User: A tryptophan in a loop stands out at this site on Pseudonocardia signal peptidase I, amid arginines and aliphatic side chains.

The target sequence is: MLADPQSARTRLVGRLLRIIRVQGDSMVPALHDGDRLLAVRPGPWRPLRPGVIVVGRVPAVAGGDGSALFIKRVLALPGEIARVPLDRLSAVQRSNDYRFGATIDGPDATWPVPAGHVFVKGDARDSADSVSWGAIPRGDLVGVVVARLPSS

The starting nanobody is: QWQLVESGGGLVQAGGSLRLSCTASGFTVSDLLMGWYRQTAGNEREWVAFILPGGVTDYADSVEGRFTISRDNAKNTVYLQMNSLKPEDTAVYYCAALDLFPPRAIGEIYWGQGTPVTVSS

This is the structural model for those sequences.
């Protein structure tokens, strides 16, 4: 079964800030369902690099309607090769990898990341992300996570 | 050690003004995202305003045009000037500091202890 592509909800609280509520388990153990996060709009004040957590629009190929959002970790940037060990992919993901441009390189699946794109992956094994969707255009990112907010 | 101390809260009539201050020790306010949040009992903490290291400011829609955040680097202090106050502005106001370039993906917000503001009708 494919994981739910939507993994975040957001509320814009100013021109540059968003409050993110995590939906689902695609980022366990780093983030849990219901976690509240502060994100800033992408810009020079928080550069993208591997390991940062981003919020973006779910792509149309994954059923995105323009309002559905994901929250995932950046695995690779333009000009890099995203690499995921095959034993970290679910059976569903392994089936889908060959439809979205993966190359098998020994024990790994690999994806070249084109200009203007980022490759994103959930921390959980069972995550709907770039493994199934391909790399995400940077223009579809709406926030870079910077902090956890306290619970009420 | 890092510390944020808020002051300037109190009781004020609707339409009045207050200026909140937040003095930092252990870090330099001009290097951080500094902000103000507010909270009422039983509710989530609500963002009010922030100022970036380069001086760019942003405000929640509910306070835009009435509140002004500013920074005095010589005093290592951030201010919130609150004008045209409404009963809905009644809350505990918290100063917050965040490093936008933490070594981890998710940074830690450093909070002050809060300063109460009450706006009576």
């Amino acid at each position: 079964m494919l994981a739910d592509p939507q993994s975040a909800r957001t509320r814009l609280v100013g021109r540059l800030l968003r409050i993110i509520r995590v939906q689902g388990d695609s980022m366990v153990p780093a983030l849990h369902d219901g976690d509240r996060l502060l994100a800033v709009r992408p810009g020079p004040w928080r550069p993208l690099r591997p390991g940062v957590i981003v919020v973006g629009r779910v792509p149309a190929v994954a059923g995105g309607d323009g309002s559905a959002l994901f929250i995932k970790r950046v695995l690779a940037l333009p000009g890099e090769i995203a690499r995921v060990p095959l034993d970290r992919l679910s059976a569903v993901q392994r089936s889908n990898d060959y439809r979205f441009g993966a190359t098998i390189d020994g024990p790994d699946a690999t994806w070249p990341v084109p200009a203007g794109h980022v490759f994103v992956k959930g921390d959980a094994r069972d995550s709907a992300d770039s493994v199934s969707w391909g790399a995400i255009p940077r223009g579809d990112l709406v926030g870079v996570v910077v902090a956890r907010l306290p619970s009420s | 050690q890092w510390q944020l101390v808020e002051s300037g809260g109190g009781l004020v009539q609707a339409g009045g003004s207050l200026r909140l201050s937040c003095t930092a020790s252990g870090f330099t306010v001009s290097d951080l995202l500094m902000g103000w949040y507010r909270q009422t009992a039983g509710n989530e903490r609500e963002w009010v305003a922030f100022i970036l290291p380069g001086g760019v400011t942003d405000y929640a829609d509910s306070v835009e045009g009435r509140f002004t955040i500013s920074r005095d680097n010589a005093k290592n202090t951030v201010y919130l000037q609150m004008n045209s106050l409404k009963p809905e502005d009644t809350a505990v106001y918290y100063c917050a500091a965040l490093d936008l370039f933490p070594p981890r993906a998710i940074g830690e917000i450093y909070w002050g202890q809060g300063t109460p503001v009450t706006v009576s009708s």

Numbering runs sequentially along each chain, without an antibody scheme. How are replacements in the nanobody compared?

Expert: Each design is set against the running best. Every structure and every effect on binding is computed rather than measured.

User: Would F50->K hurt the binder's grip on the target?

Expert: Yes, it is predicted to weaken binding greatly. F50, in CDR2, rests against target L17, whereas the lysine design cannot be placed reliably on the target. A charge is probably a poor partner for that leucine. F50 stays.

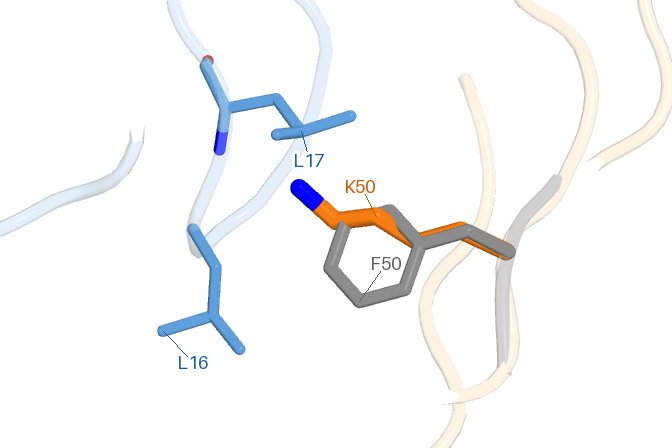
F50->K overlaid on the earlier pose, with the old side chain gray, the new one orange, and target L16 and L17 blue. Here and below, any dashes link polar atoms that lie close in one sampled model; the description keeps to bonds found in a majority of the models.

User: How would L100->W change the interaction with the target?

Expert: Predicted binding is about the same, so L100 stays. Either residue at this CDR3 position touches target V146 and hydrogen bonds through its backbone to target R46. Tryptophan also leans on R46, but binder F101 loses target P47, which may offset the gain.

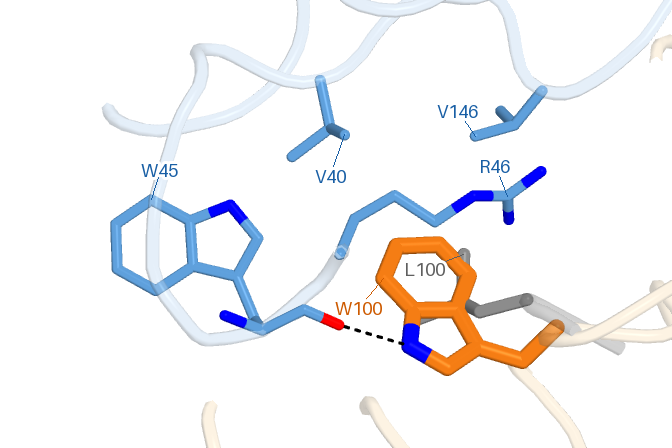
L100->W with target V40, W45, R46 and V146.

User: Does L98->T bring about stronger binding than that of the running best?

Expert: Yes, stronger binding is predicted, and this becomes the running best. The CDR3 leucine lies against target V146 and A147, which threonine only grazes. Meanwhile, binder F101 gains target R46 and binder I109 gains target L149. Perhaps the smaller residue lets the loop settle better.

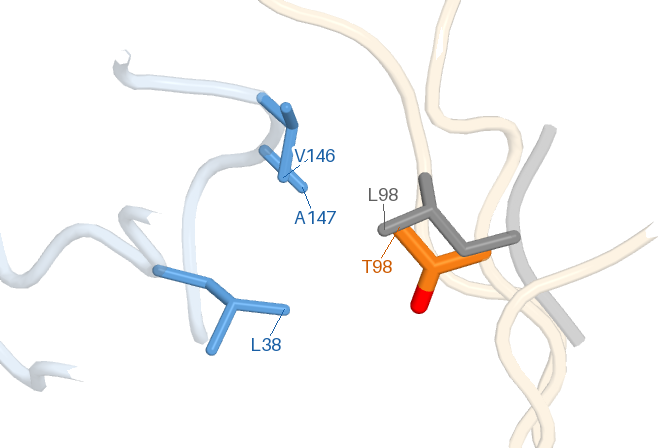
L98->T with target L38, V146 and A147.

User: For L32->F, which way does binding move, if at all?

Expert: The prediction shows no real shift. Neither residue at this CDR1 position keeps steady contact with the target, so the ring seems to have nothing to engage. L32 is retained.

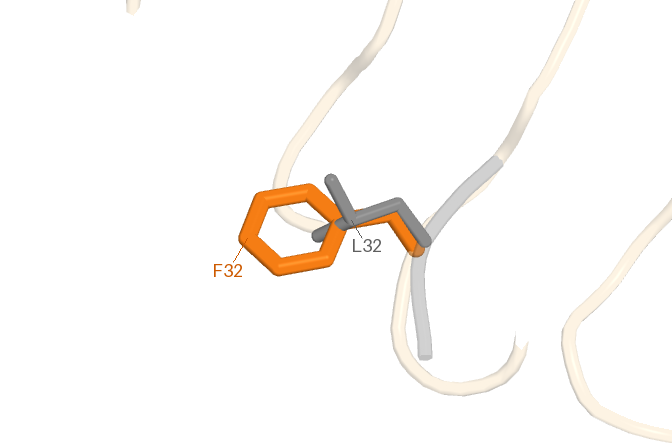
L32->F, with no target residue near enough to draw.

User: Would F50->Y + D58->N + I109->R loosen the binder's hold?

Expert: Yes, predicted binding is far weaker, and the design is dropped. In the running best, F50 meets target L16 and L17, and I109 in CDR3 meets target A147 and L149. D58, in CDR2, forms a salt bridge with target R15 and hydrogen bonds to the backbone there. The new design has no dependable pose. Lost charge or added polarity at nonpolar contacts could be responsible, but no replacement is isolated.

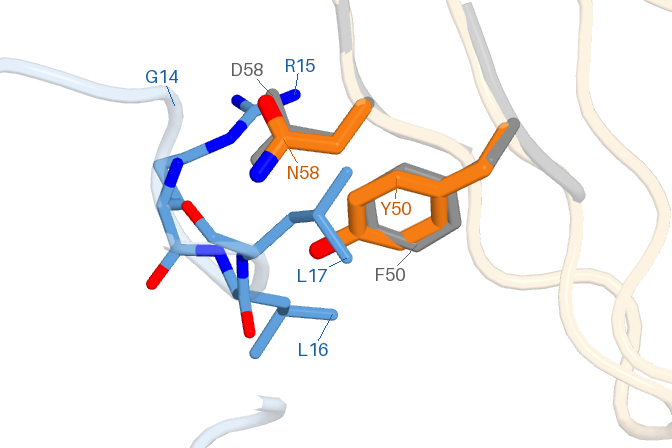
F50->Y + D58->N overlaid on the earlier pose, with target G14, R15, L16 and L17.

User: How would D58->W + L100->M + G107->I affect the interaction?

Expert: It is expected to weaken it severely, so none is kept. The replacements remove the D58 carboxylate, alter the leucine touching target V40, and add bulk where G107, in CDR3, pairs backbone to backbone with target V146. Without a trustworthy model of the new complex, their effects cannot be separated.

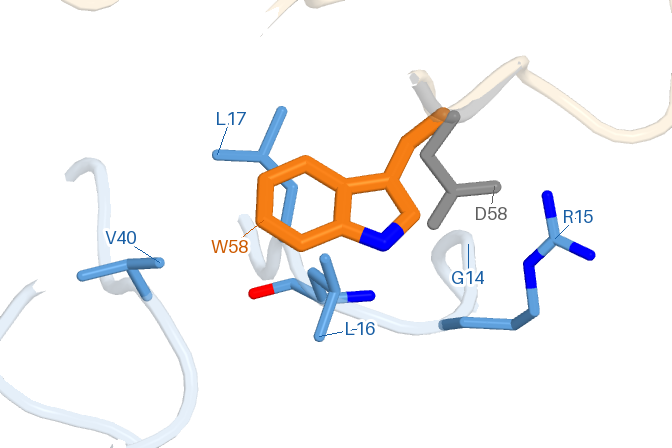
D58->W overlaid on the earlier pose, with target G14, R15, L16, L17 and V40.

User: Does L52->W give stronger binding than the running best?

Expert: No, computed binding roughly matches it, and L52 stays. This CDR2 leucine touches W45, the target's loop tryptophan, and the replacement also reaches target L16 and V40. However, binder F50 loses target L16 and binder I109 loses target L149, so the changes may cancel.

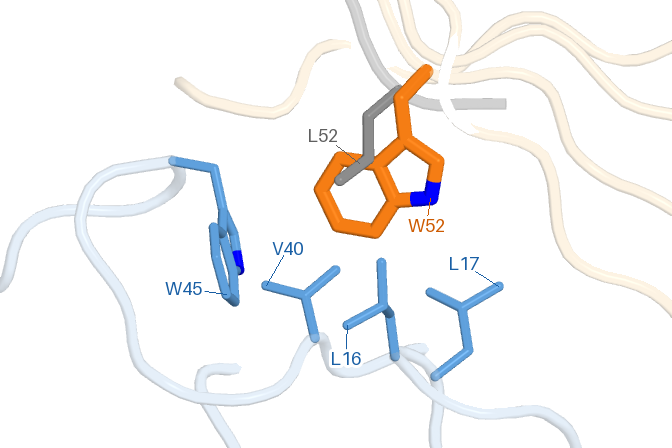
L52->W with target L16, L17, V40 and W45.

User: For G107->P, what is the direction of any change in binding?

Expert: Downward: modelled binding deteriorates, and glycine stays. Proline sits against target V146 and A147, but glycine's backbone hydrogen bond with V146 disappears. Proline has no amide hydrogen to donate, and in this loop its packing apparently fails to compensate.

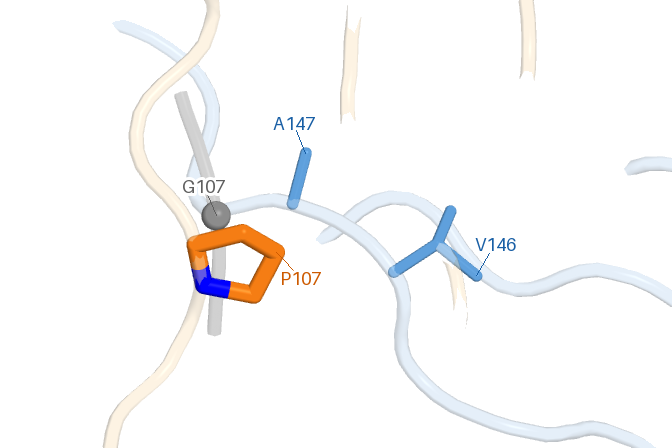
G107->P with target V146 and A147.

User: Would I106->L hurt the binder's grip?

Expert: No, binding is predicted to hold steady. The CDR3 isoleucine contacts target L31, I53, A147 and R148, while leucine keeps only A147 and R148. This suggests some tolerance in side-chain shape, but I106 is retained.

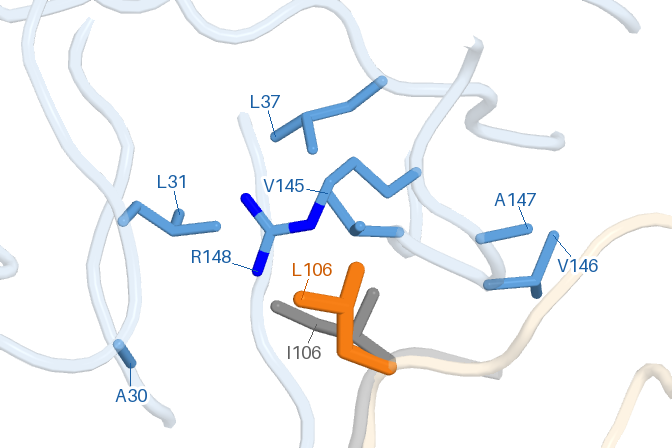
I106->L with target residues including L31, A147 and R148.

User: How would G54->D + T98->L + A105->P change the interaction?

Expert: It would weaken it, by the prediction, so the running best stands. Position 54 in CDR2 has no stable contact either way. Leucine 98 presses on target L38, V146 and A147. In CDR3, P105 keeps alanine's contact with target I53 and adds target G51 and a backbone hydrogen bond to target R46. Binder D58, though, loses its bond to the backbone of target R15. Undoing the favorable threonine may contribute, but is not isolated here.

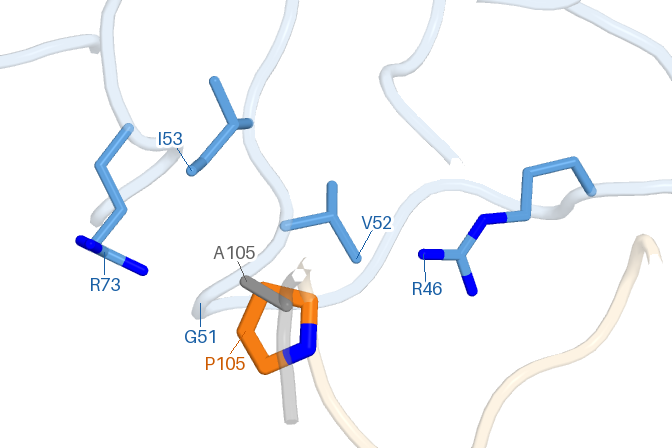
A105->P with target R46, G51, V52, I53 and R73.

User: Does F101->E bind more strongly than the running best?

Expert: No, predicted binding is comparable, and F101 stays. The CDR3 ring lies against target R46 and P47. Glutamate keeps P47 and forms a salt bridge with target R49, seemingly an even trade of packing for charge pairing.

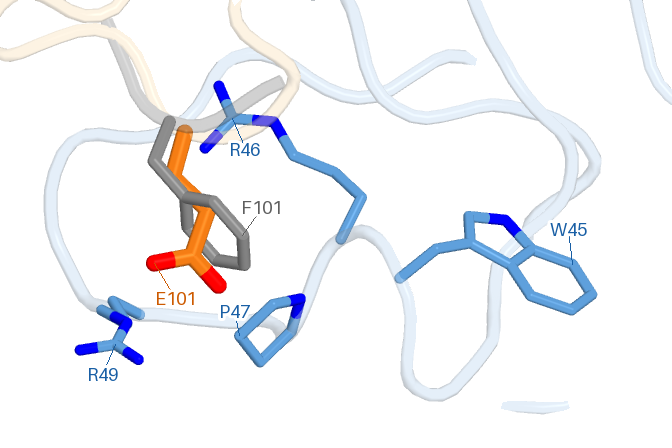
F101->E with target W45, R46, P47 and R49.

User: For L52->F, indicate the direction of any change in binding.

Expert: Upward: predicted binding improves, making this the running best. Phenylalanine keeps target W45 and adds target L16 and V40, while binder D58 also gains L16. Tryptophan reaches the same residues without benefit, so the smaller ring may simply fit this nonpolar patch with less disturbance.

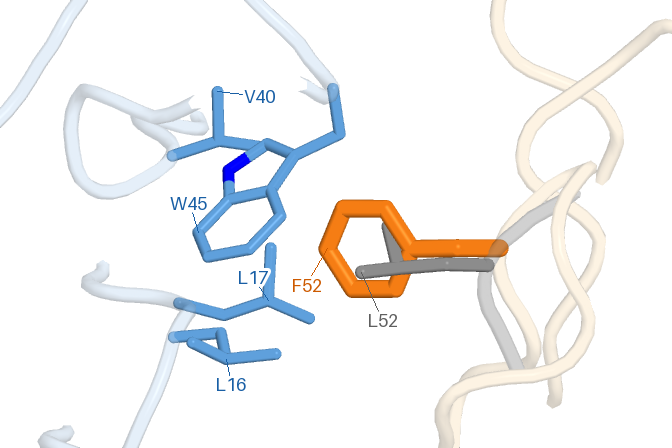
L52->F with target L16, L17, V40 and W45.

User: Would D58->W alone hurt the binder's grip?

Expert: Yes, modelled binding falls sharply, so D58 stays. Aspartate hydrogen bonds to the backbone of target R15, L16 and L17. Tryptophan lies against target V13, G14 and L17 without those bonds, and the binder's framework W47 loses G14 and L17. Bulk appears to be no substitute for polar anchoring.

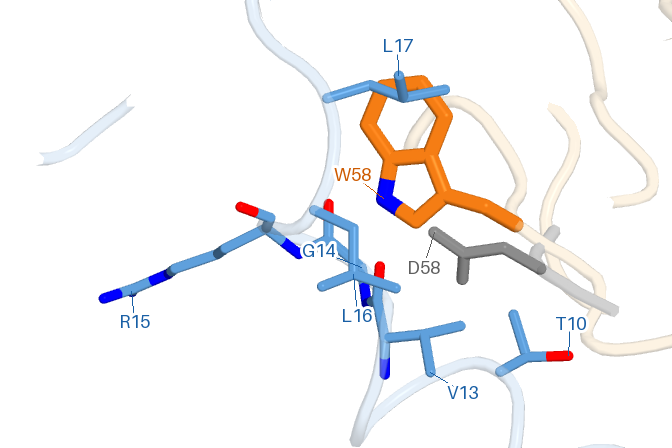
D58->W with target T10, V13, G14, R15, L16 and L17.

User: How would Y59->K alter the interaction?

Expert: Little change is predicted, and Y59 is retained. This CDR2 tyrosine only brushes target G14, and lysine makes no lasting contact, so there is probably little to lose.

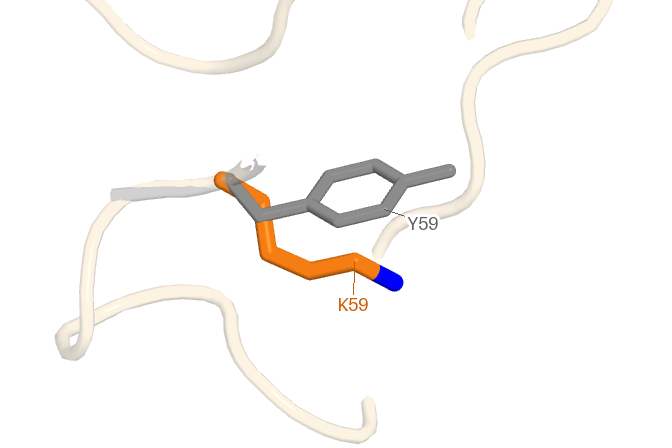
Y59->K, with no target residue near enough to draw.

User: Does F50->L + T98->Q + A105->M produce stronger binding than the running best?

Expert: No, computed binding is much weaker, and none carries forward. Position 50 keeps target L17 but loses target L38. Q98 hydrogen bonds to the backbone of target V146 and touches target A147, while position 105 shifts from target I53 to G51 and V52. Binder L100, P102 and I109 also lose contacts, suggesting that the combination unsettles CDR3.

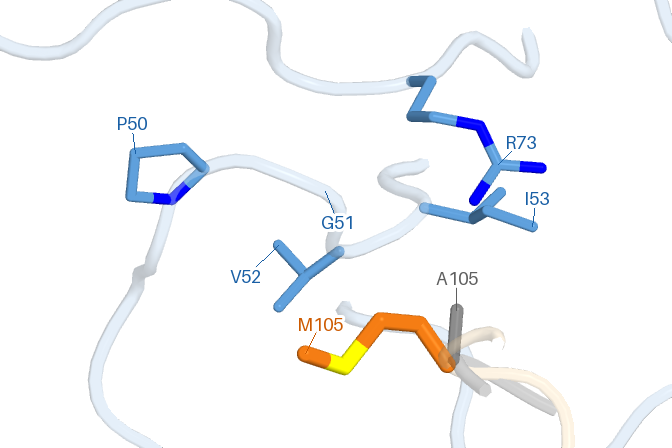
A105->M with target P50, G51, V52, I53 and R73.

User: For F101->V + G107->R + E108->S, which way does binding go, if either?

Expert: Steeply downward in the prediction, so the running best stands. V101 exchanges packing against target R46 and P47 for a backbone hydrogen bond to target R49. R107 keeps backbone pairing with target R148 but loses it with target V146. Position 108 hardly meets the target either way. The losses at 101 and 107 could both matter.

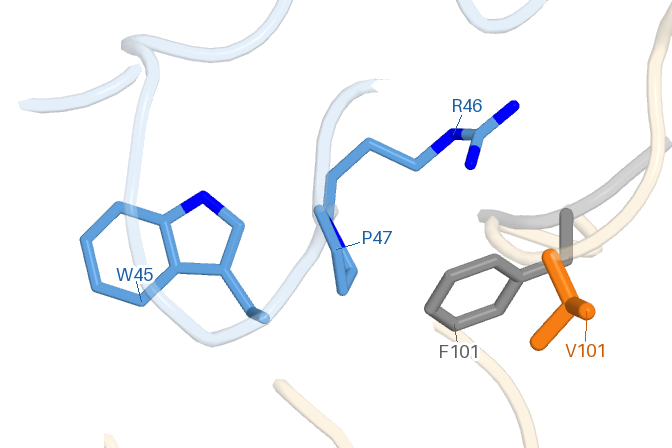
F101->V with target W45, R46 and P47.

User: Would P102->S + A105->P + G107->P hurt the binder's grip?

Expert: No, it is predicted to improve it, and this becomes the running best. Position 102 trades contact with target V146 for backbone hydrogen bonds to target R46 and R49. Position 105 leaves target I53 and bonds through its backbone to R46. P107 gives up glycine's backbone pairing and nestles against R46 and V146. Since G107->P alone is unfavorable in an earlier background, and A105->P also appears in a losing design, the benefit may depend on reshaping CDR3 as a whole.

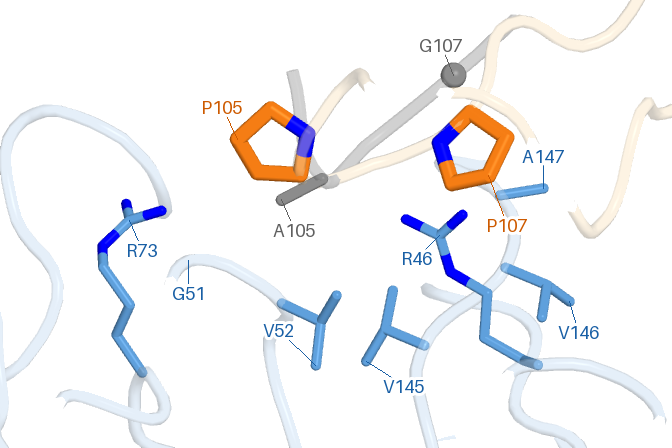
A105->P + G107->P with target residues including R46, G51, V146 and A147.

User: How would D58->S change the interaction?

Expert: It is expected to weaken it, so D58 stays. Serine only skims target V13, G14 and R15, and aspartate's hydrogen bonds to the target backbone vanish. Binder W47 also loses target L38. A short, neutral hydroxyl apparently cannot stand in for the carboxylate.

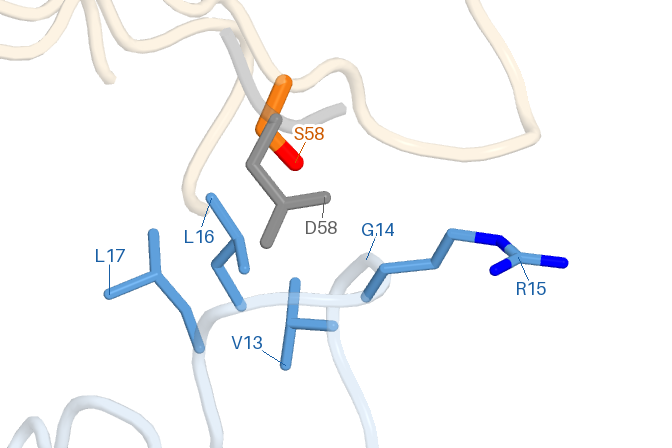
D58->S with target V13, G14, R15, L16 and L17.

User: Which design is best overall?

Expert: The one carrying L52->F + L98->T + P102->S + A105->P + G107->P. Its predicted binding is far better than the starting design's, and its interface is modelled with confidence.

Its sequence is: QWQLVESGGGLVQAGGSLRLSCTASGFTVSDLLMGWYRQTAGNEREWVAFIFPGGVTDYADSVEGRFTISRDNAKNTVYLQMNSLKPEDTAVYYCAATDLFSPRPIPEIYWGQGTPVTVSS

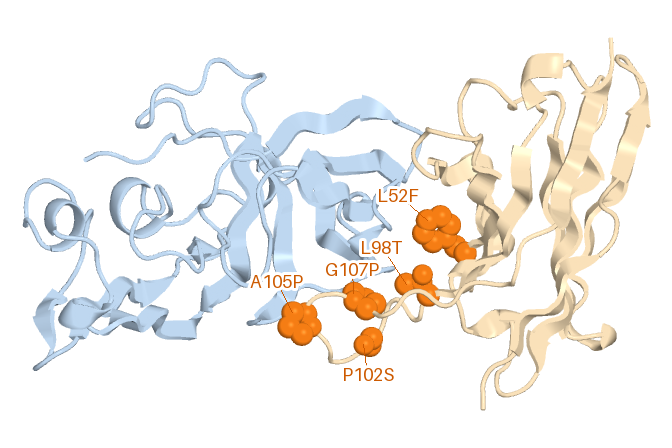
The whole final complex, with the target pale blue, the binder pale orange, and side chains that differ from the start as orange spheres.

User: What does this target want from a binder?

Expert: In CDR2, the predictions favor aspartate at 58, bonding to the backbone of target R15, L16 and L17. They also favor phenylalanines at 50 and 52, which together cover target L16, L17, L38, V40 and W45.

In CDR3, they favor threonine over leucine at 98, and S102, P105 and P107 as a set, in a loop that offers its backbone to target R46 and R49. Nonpolar L100, I106, P107 and I109 cover the target strand around V146 and A147. In the framework, E44 and E46 pair with target R36, and W47 lies on a nonpolar patch, though no replacement tests these.

Binder positions 32, 59, 100, 101 and 106 tolerate the single replacements tried, without predicted gain. The predictions argue against lysine at 50, tryptophan or serine at 58, and proline at 107 on its own. Bulky residues at 107 also look risky, although they appear only in combinations.